# Substitutions in a minibinder against a PTS EIIA domain

The target is a PTS EIIA type-2 domain-containing protein from Bacillaceae. Its site combines helices and loops, with a hydrophobic surface bordered by polar and charged residues.

Target sequence: MKVIRELLNKELIFFENADNKEEILRKMGRKLLENGLVKEGFIESIVKREEKYPTGIDLSVVGEDLPNVAVPHSEPEYSNCKKLVVVKLEKDIKFNNMIDPSKELKVKYLFFILNNEKSNQTNILSHLMSFLTQESKMKGLENLKTKDEVYQYLISNK

Starting binder, 65 residues: QSKEEEEEFYEMQYQLLKAFLRALERIKRKRKRGKRSGSTERLLKKAIKKLEAAAKRFEKKLKAQ

Predicted complex (target, then binder):
């Protein structure tokens, strides 16, 4: 959890609504670009990557009634930082299943991985997957209604 | 699309699949020692098999590139 805690910033926790995958990826990409967290080319990279190599995760294999997630990310060359961007979607959006790309998933949470150091990629992915596959952690996240609650919950996890 | 870009896409997806696989294997080990549901355990085992197959396909693609 120390690795995830170090990636978090309260201002990178969002509640958003969008009609489809491309729309939310572009919306979030613009916010990140405007805040200097990513470079030119990030938006096209993340949209293209998600279409070709989906990141949707079906958490029903972990526990009942868990929300599904996606973990959009791009090449390190497009990031200016190491941060986790957390988005709770007001309405579920269809993404494709990472392990079966022909299958659609309704996802409620997006975890954008911003990483500008290639050598850290495996470590970041490992810790994020460990968190996302803990049933109690994901259930606790669903009950939270504000950025501050989500941030405090995520940084306090042991 | 250059070959280098496509190879990087494959490599990153492979790393993601492997991270997910490792996470599910950890859960499987914990459930052998703790509380469990029979149907949930079958779903978990099925997902692990699918992940292993997917990761192997990406590994093969990286070699072929």

Every structure and binding outcome described here was predicted by computation, not measured.

At the start, the binder's first helix made most of the contacts. Its F9, M12 and Q13 lay around target R49, Y53 and E75, while its L16 and F20 covered a patch including target M98, L125 and M129. The second helix reached target I99 and Y53. Each step modified the working design, meaning the best sequence so far.

## Step 1: R26->N and A47->Y

Substituting R26->N and A47->Y left predicted affinity about the same. On the second helix, tyrosine settled against target D58, V61 and I99, where alanine had only grazed the last two. Binder position 26 lost a faint contact with target S130. The added packing brought no net gain, and neither substitution was kept.

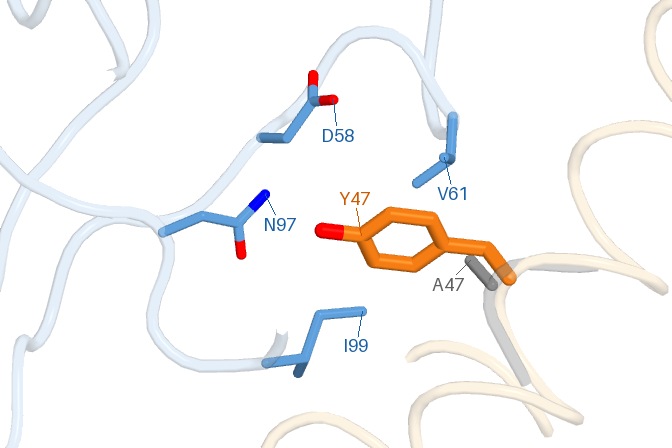
A47->Y near target D58, V61 and I99, with the old side chain gray, the new one orange and target residues blue. These views use one predicted model apiece and draw its polar contacts as dashes; only those that persist from model to model count as bonds in the text.

## Step 2: L16->T, F20->A and L24->I

With L16->T, F20->A and L24->I, computed binding went down sharply, and the set was discarded. No reliable pose emerged. Binder L16 and F20 had covered target I57, M98, L125 and M129, so shrinking both probably stripped away much of the hydrophobic contact.

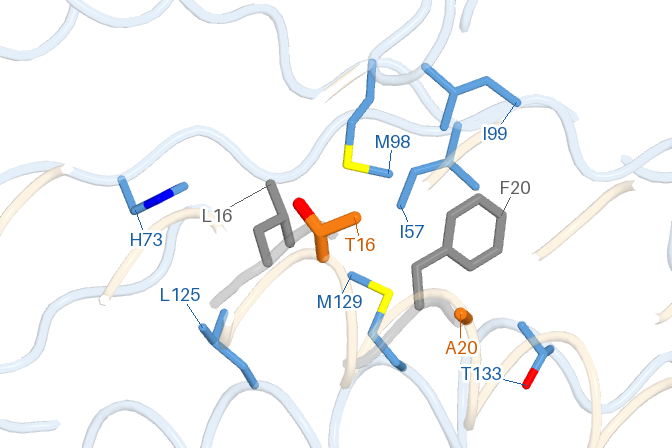
L16->T and F20->A, laid onto the earlier pose, near target I57, M98, L125 and M129.

## Step 3: Q15->A and L51->R

The variant carrying Q15->A and L51->R scored below the working design and was dropped. Alanine rested on target T122, but arginine gave up leucine's contact with target I99, and the pose shifted. A charged group may be a poor partner for that isoleucine.

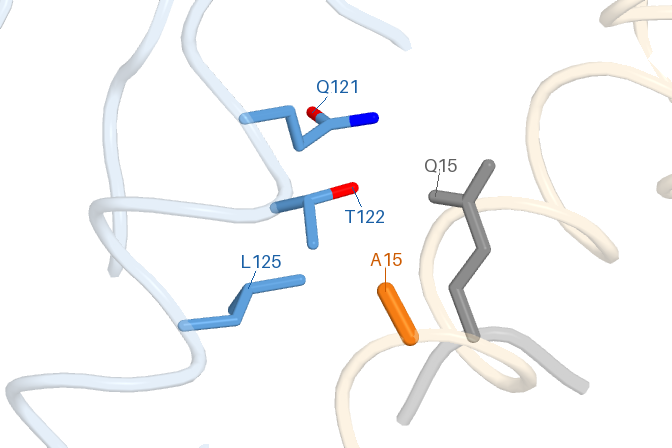
Q15->A beside target Q121, T122 and L125.

## Step 4: A47->Y and K50->R

Pairing A47->Y with K50->R made little difference to computed binding, so the working design stood. Tyrosine again met target D58, V61 and I99. Arginine lay against target I99 as lysine had, while binder L51 lost contact with it, suggesting that packing was merely redistributed.

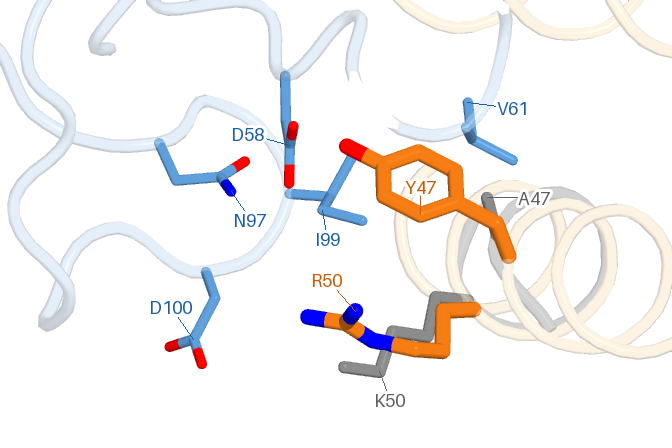
A47->Y and K50->R near target D58, V61, I99 and D100.

## Step 5: Q13->N, R31->N and A47->V

Predicted affinity held roughly steady with Q13->N, R31->N and A47->V, which were not adopted. Binder N13 hydrogen-bonded to target H73 instead of the target P54 backbone, and binder N31 lost arginine's bond to the target V62 backbone. New packing of binder V47, L43 and L44 against target V61 may have compensated.

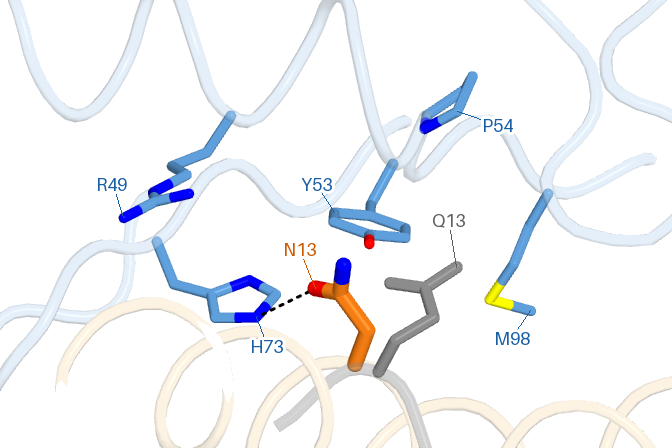
Q13->N among target Y53, P54 and H73.

## Step 6: M12->A, L16->I and F20->M

Together, M12->A, L16->I and F20->M were predicted to diminish binding and were rejected. Alanine lost the contacts around target H73. In a shifted pose, binder M20 lay against target V61, leaving binder I16 to cover part of phenylalanine's former patch. The helix seemingly fitted less well, though no single cause was isolated.

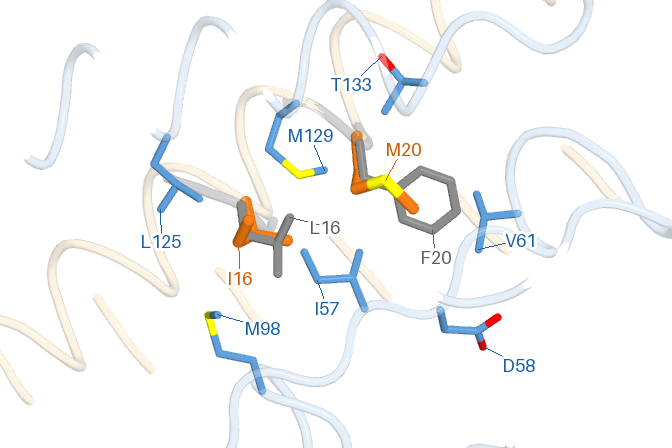
L16->I and F20->M near target I57, V61, M98 and M129, with the old binder laid onto the new pose.

## Step 7: F9->L and L24->Y

Predicted affinity decreased with F9->L and L24->Y, so neither was retained. Leucine lacked phenylalanine's contact with target Y53. Tyrosine hydrogen-bonded to the target D58 backbone and reached target T133, which binder F20 no longer touched. The bulky ring may have disturbed its neighbors' packing.

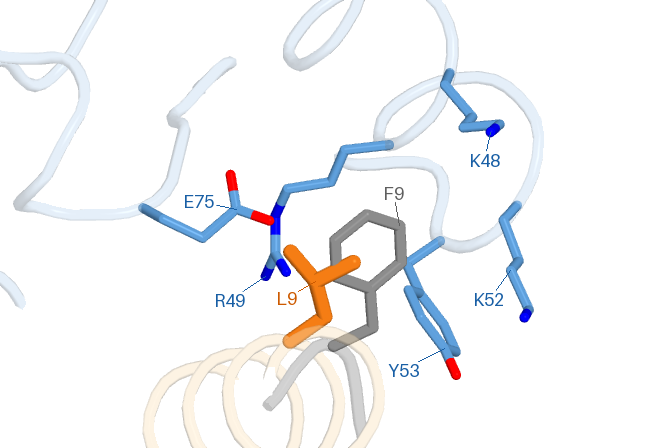
F9->L beside target R49, Y53 and E75.

## Step 8: L16->F and A23->L

The design with L16->F and A23->L was expected to be a weaker binder and was set aside. Phenylalanine exchanged target T55 for M129, and leucine exchanged target T133 for S130. Binder E8 and M12 also left target E75, so extra bulk in the middle may have unsettled the helix.

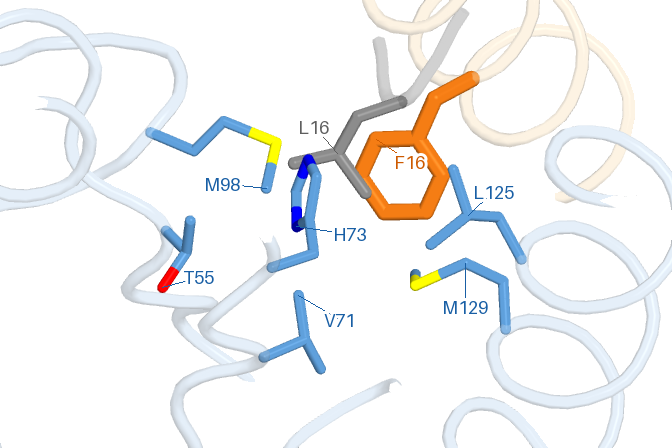
L16->F among target T55, V71, M98, L125 and M129.

## Step 9: Q1->I, L16->I and F20->S

Combining Q1->I, L16->I and F20->S gave a variant that scored far below the working design and was discarded. It could not be placed reliably on the target. Binder Q1 had only brushed target K48, so the likelier problem was a small, polar serine where phenylalanine had covered hydrophobic residues.

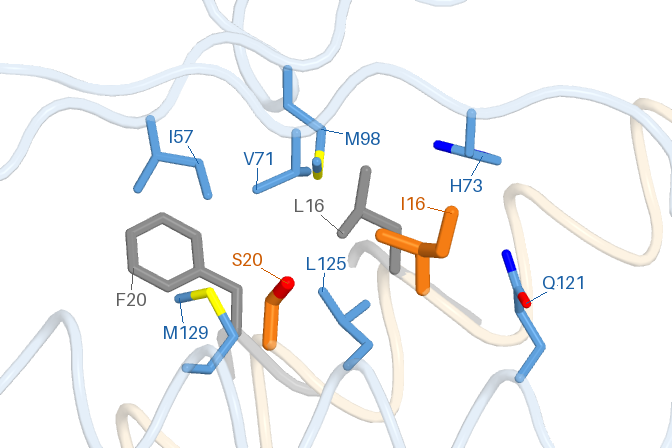
L16->I and F20->S with target I57, M98, L125 and M129.

## Step 10: E8->L, L17->W and L51->F

Computed binding went down steeply after E8->L, L17->W and L51->F, and none was kept. Binder position 8 moved from target E75 to P76. Tryptophan added target I99 to its contact with M98, while binder F51 lost hold of the target. These modest changes do not explain so large a drop.

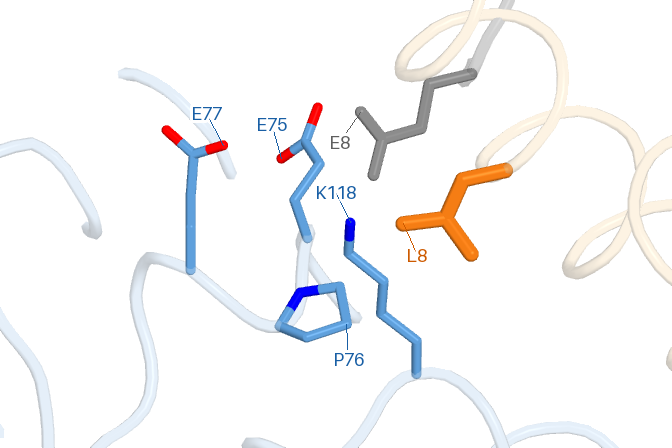
E8->L near target E75, P76 and E77.

## Step 11: E5->Y and E8->H

The E5->Y and E8->H variant scored about level with the working design, which stayed in place. Histidine preserved contact with target E75 and removed a negative charge near target E77, while tyrosine only skimmed E75. Relieving that repulsion was apparently not enough.

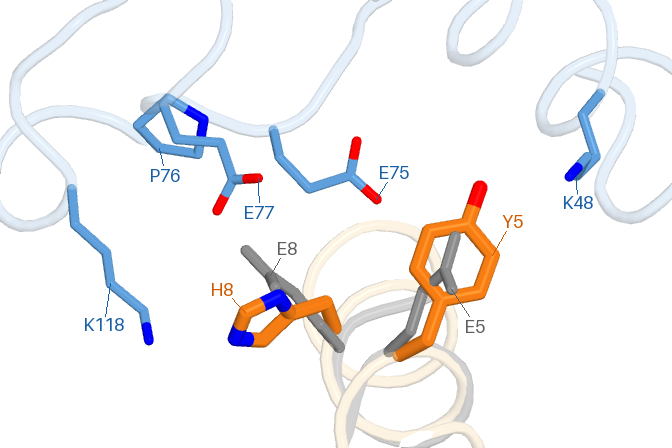
E8->H and E5->Y near target K48, E75 and E77.

## Step 12: L17->I and A19->W

After L17->I and A19->W, predicted affinity was essentially unchanged, and the pair was left behind. Isoleucine still met target M98. Tryptophan spread across target T122, L125, S126 and M129 and hydrogen-bonded to the T122 backbone. Losses elsewhere, including binder F9's backbone hydrogen bond to target R49, may have offset this.

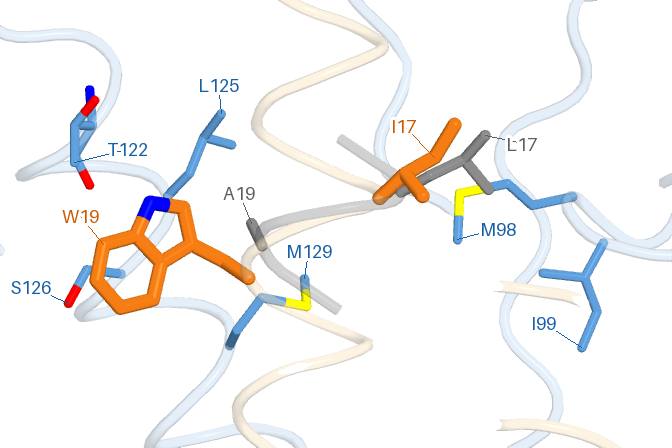
A19->W and L17->I with target M98, T122, L125, S126 and M129.

## Step 13: E8->T and L24->M

Computed binding hardly moved with E8->T and L24->M, so neither was carried forward. Threonine replaced a like-charge pairing with a hydrogen bond to target E77, and methionine reached target T133 as well as V61. Binder M12, however, lost target S74 and E75, perhaps cancelling the gains.

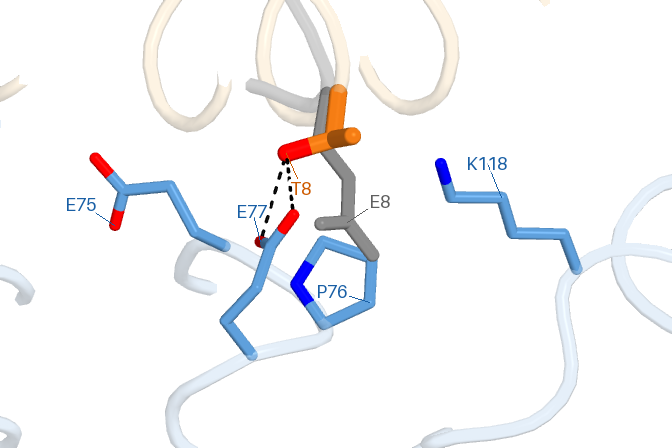
E8->T near target E75, P76, E77 and K118, with the old binder laid onto the new pose.

## Step 14: E8->R, M12->G and I27->L

Together, E8->R, M12->G and I27->L were predicted to boost binding, and all three entered the working design. Where glutamate had faced a like charge, arginine formed a salt bridge with target E77, and binder E11 gained another with target K118. Glycine surrendered most of methionine's packing, while leucine kept target V62 but lost T133. Better charge pairing is a plausible cause, although arginine was never tested alone.

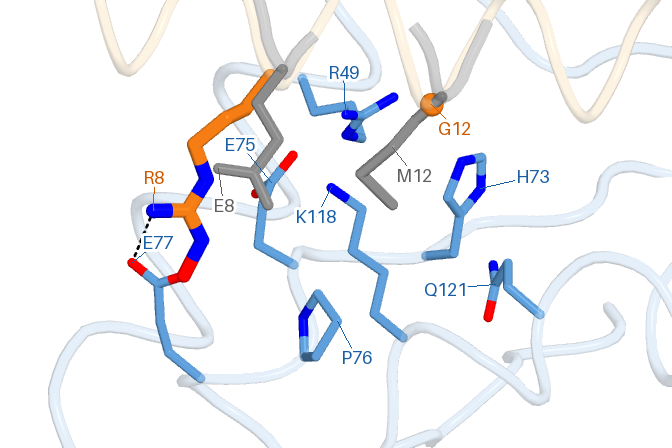
E8->R and M12->G near target R49, H73, E75, E77 and K118.

## Step 15: A19->I, L27->N and T40->I

Against the new working design, A19->I, L27->N and T40->I decreased predicted affinity and were rejected. The isoleucines added packing around target L125 and V61, but asparagine traded hydrophobic contact with target V62 for a hydrogen bond to T133. Binder R31 lost its bond to the target V62 backbone, and binder E11 its salt bridge. These losses probably outweighed the gains.

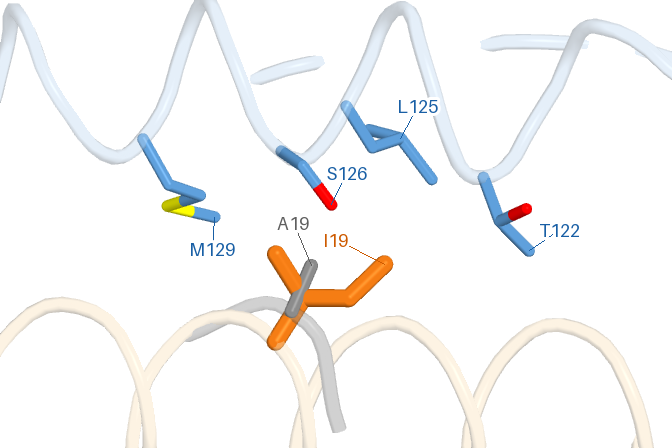
A19->I beside target T122, L125, S126 and M129.

## Step 16: F9->L and F20->L

With F9->L and F20->L, the design was expected to bind about as well as before and was not adopted. Binder L9 retained target R49 and Y53, and binder L20 retained target I57, M98 and M129. Leucine apparently preserved enough hydrophobic contact, which also hints that L24->Y was the costlier substitution in step 7.

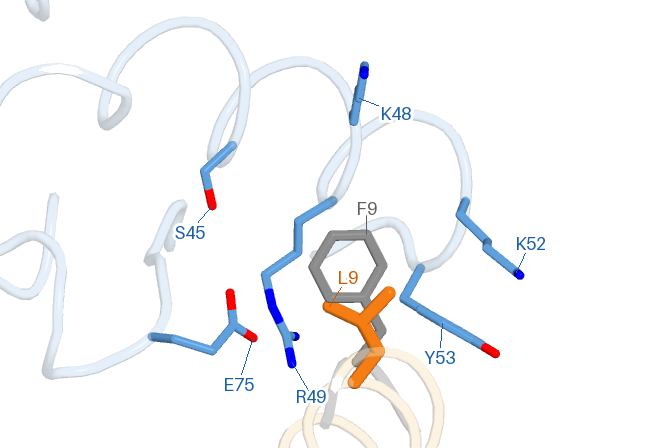
F9->L among target K48, R49, K52, Y53 and E75.

## Step 17: F20->W and L43->R

Predicted affinity increased with F20->W and L43->R, and both were kept. Tryptophan held all of phenylalanine's contacts and extended to target L59 and L132. Arginine stayed against target V61 and added a hydrogen bond to the target S60 backbone. Fuller hydrophobic coverage, the new bond or both could account for the gain.

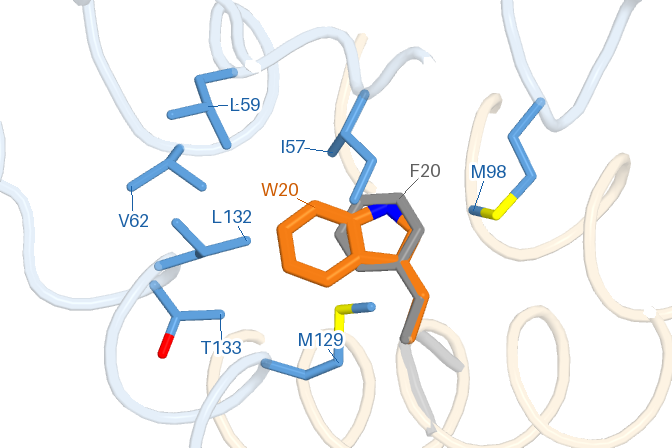
F20->W among target I57, L59, M98, M129, L132 and T133.

## The resulting design

The best design overall carried E8->R, M12->G, F20->W, I27->L and L43->R. It scored above the start, with a confidently predicted interface.

Final sequence: QSKEEEERFYEGQYQLLKAWLRALERLKRKRKRGKRSGSTERRLKKAIKKLEAAAKRFEKKLKAQ

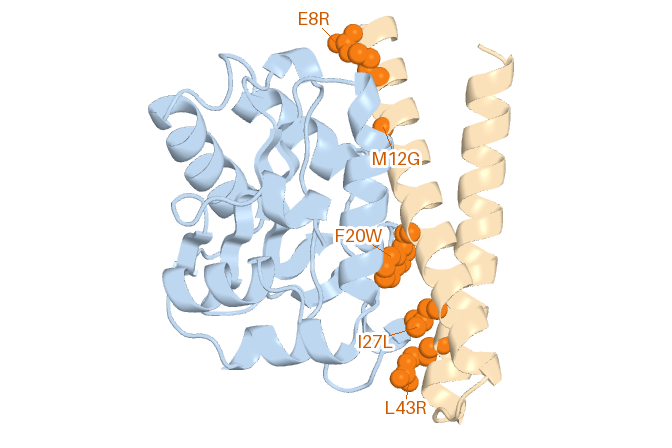
The whole final complex, with the target pale blue, the binder pale orange and side chains that differ from the start as orange spheres.

## What this target wants from a binder

The predictions favored a large hydrophobic side chain at binder position 20, facing target I57, M98 and M129. Leucine and phenylalanine served, and tryptophan reached furthest, though the methionine variant fared worse. They also favored leucine at binder positions 16 and 51, since every variant replacing either scored lower.

Around that core, the favored binder residues were arginine at 8 opposite target E77, phenylalanine or leucine at 9 near target R49 and Y53, an aliphatic residue at 27 against target V62, and arginine at 43 beside target S60. Binder position 12 did not need a large side chain, and extra bulk at 19 or 47 brought no evident benefit.

Because substitutions always came in groups, these preferences remain inferences. The predictions argued most strongly against a small residue such as alanine or serine at binder position 20, and more tentatively against tryptophan at 17, leucine at 23, tyrosine at 24 and asparagine at 27.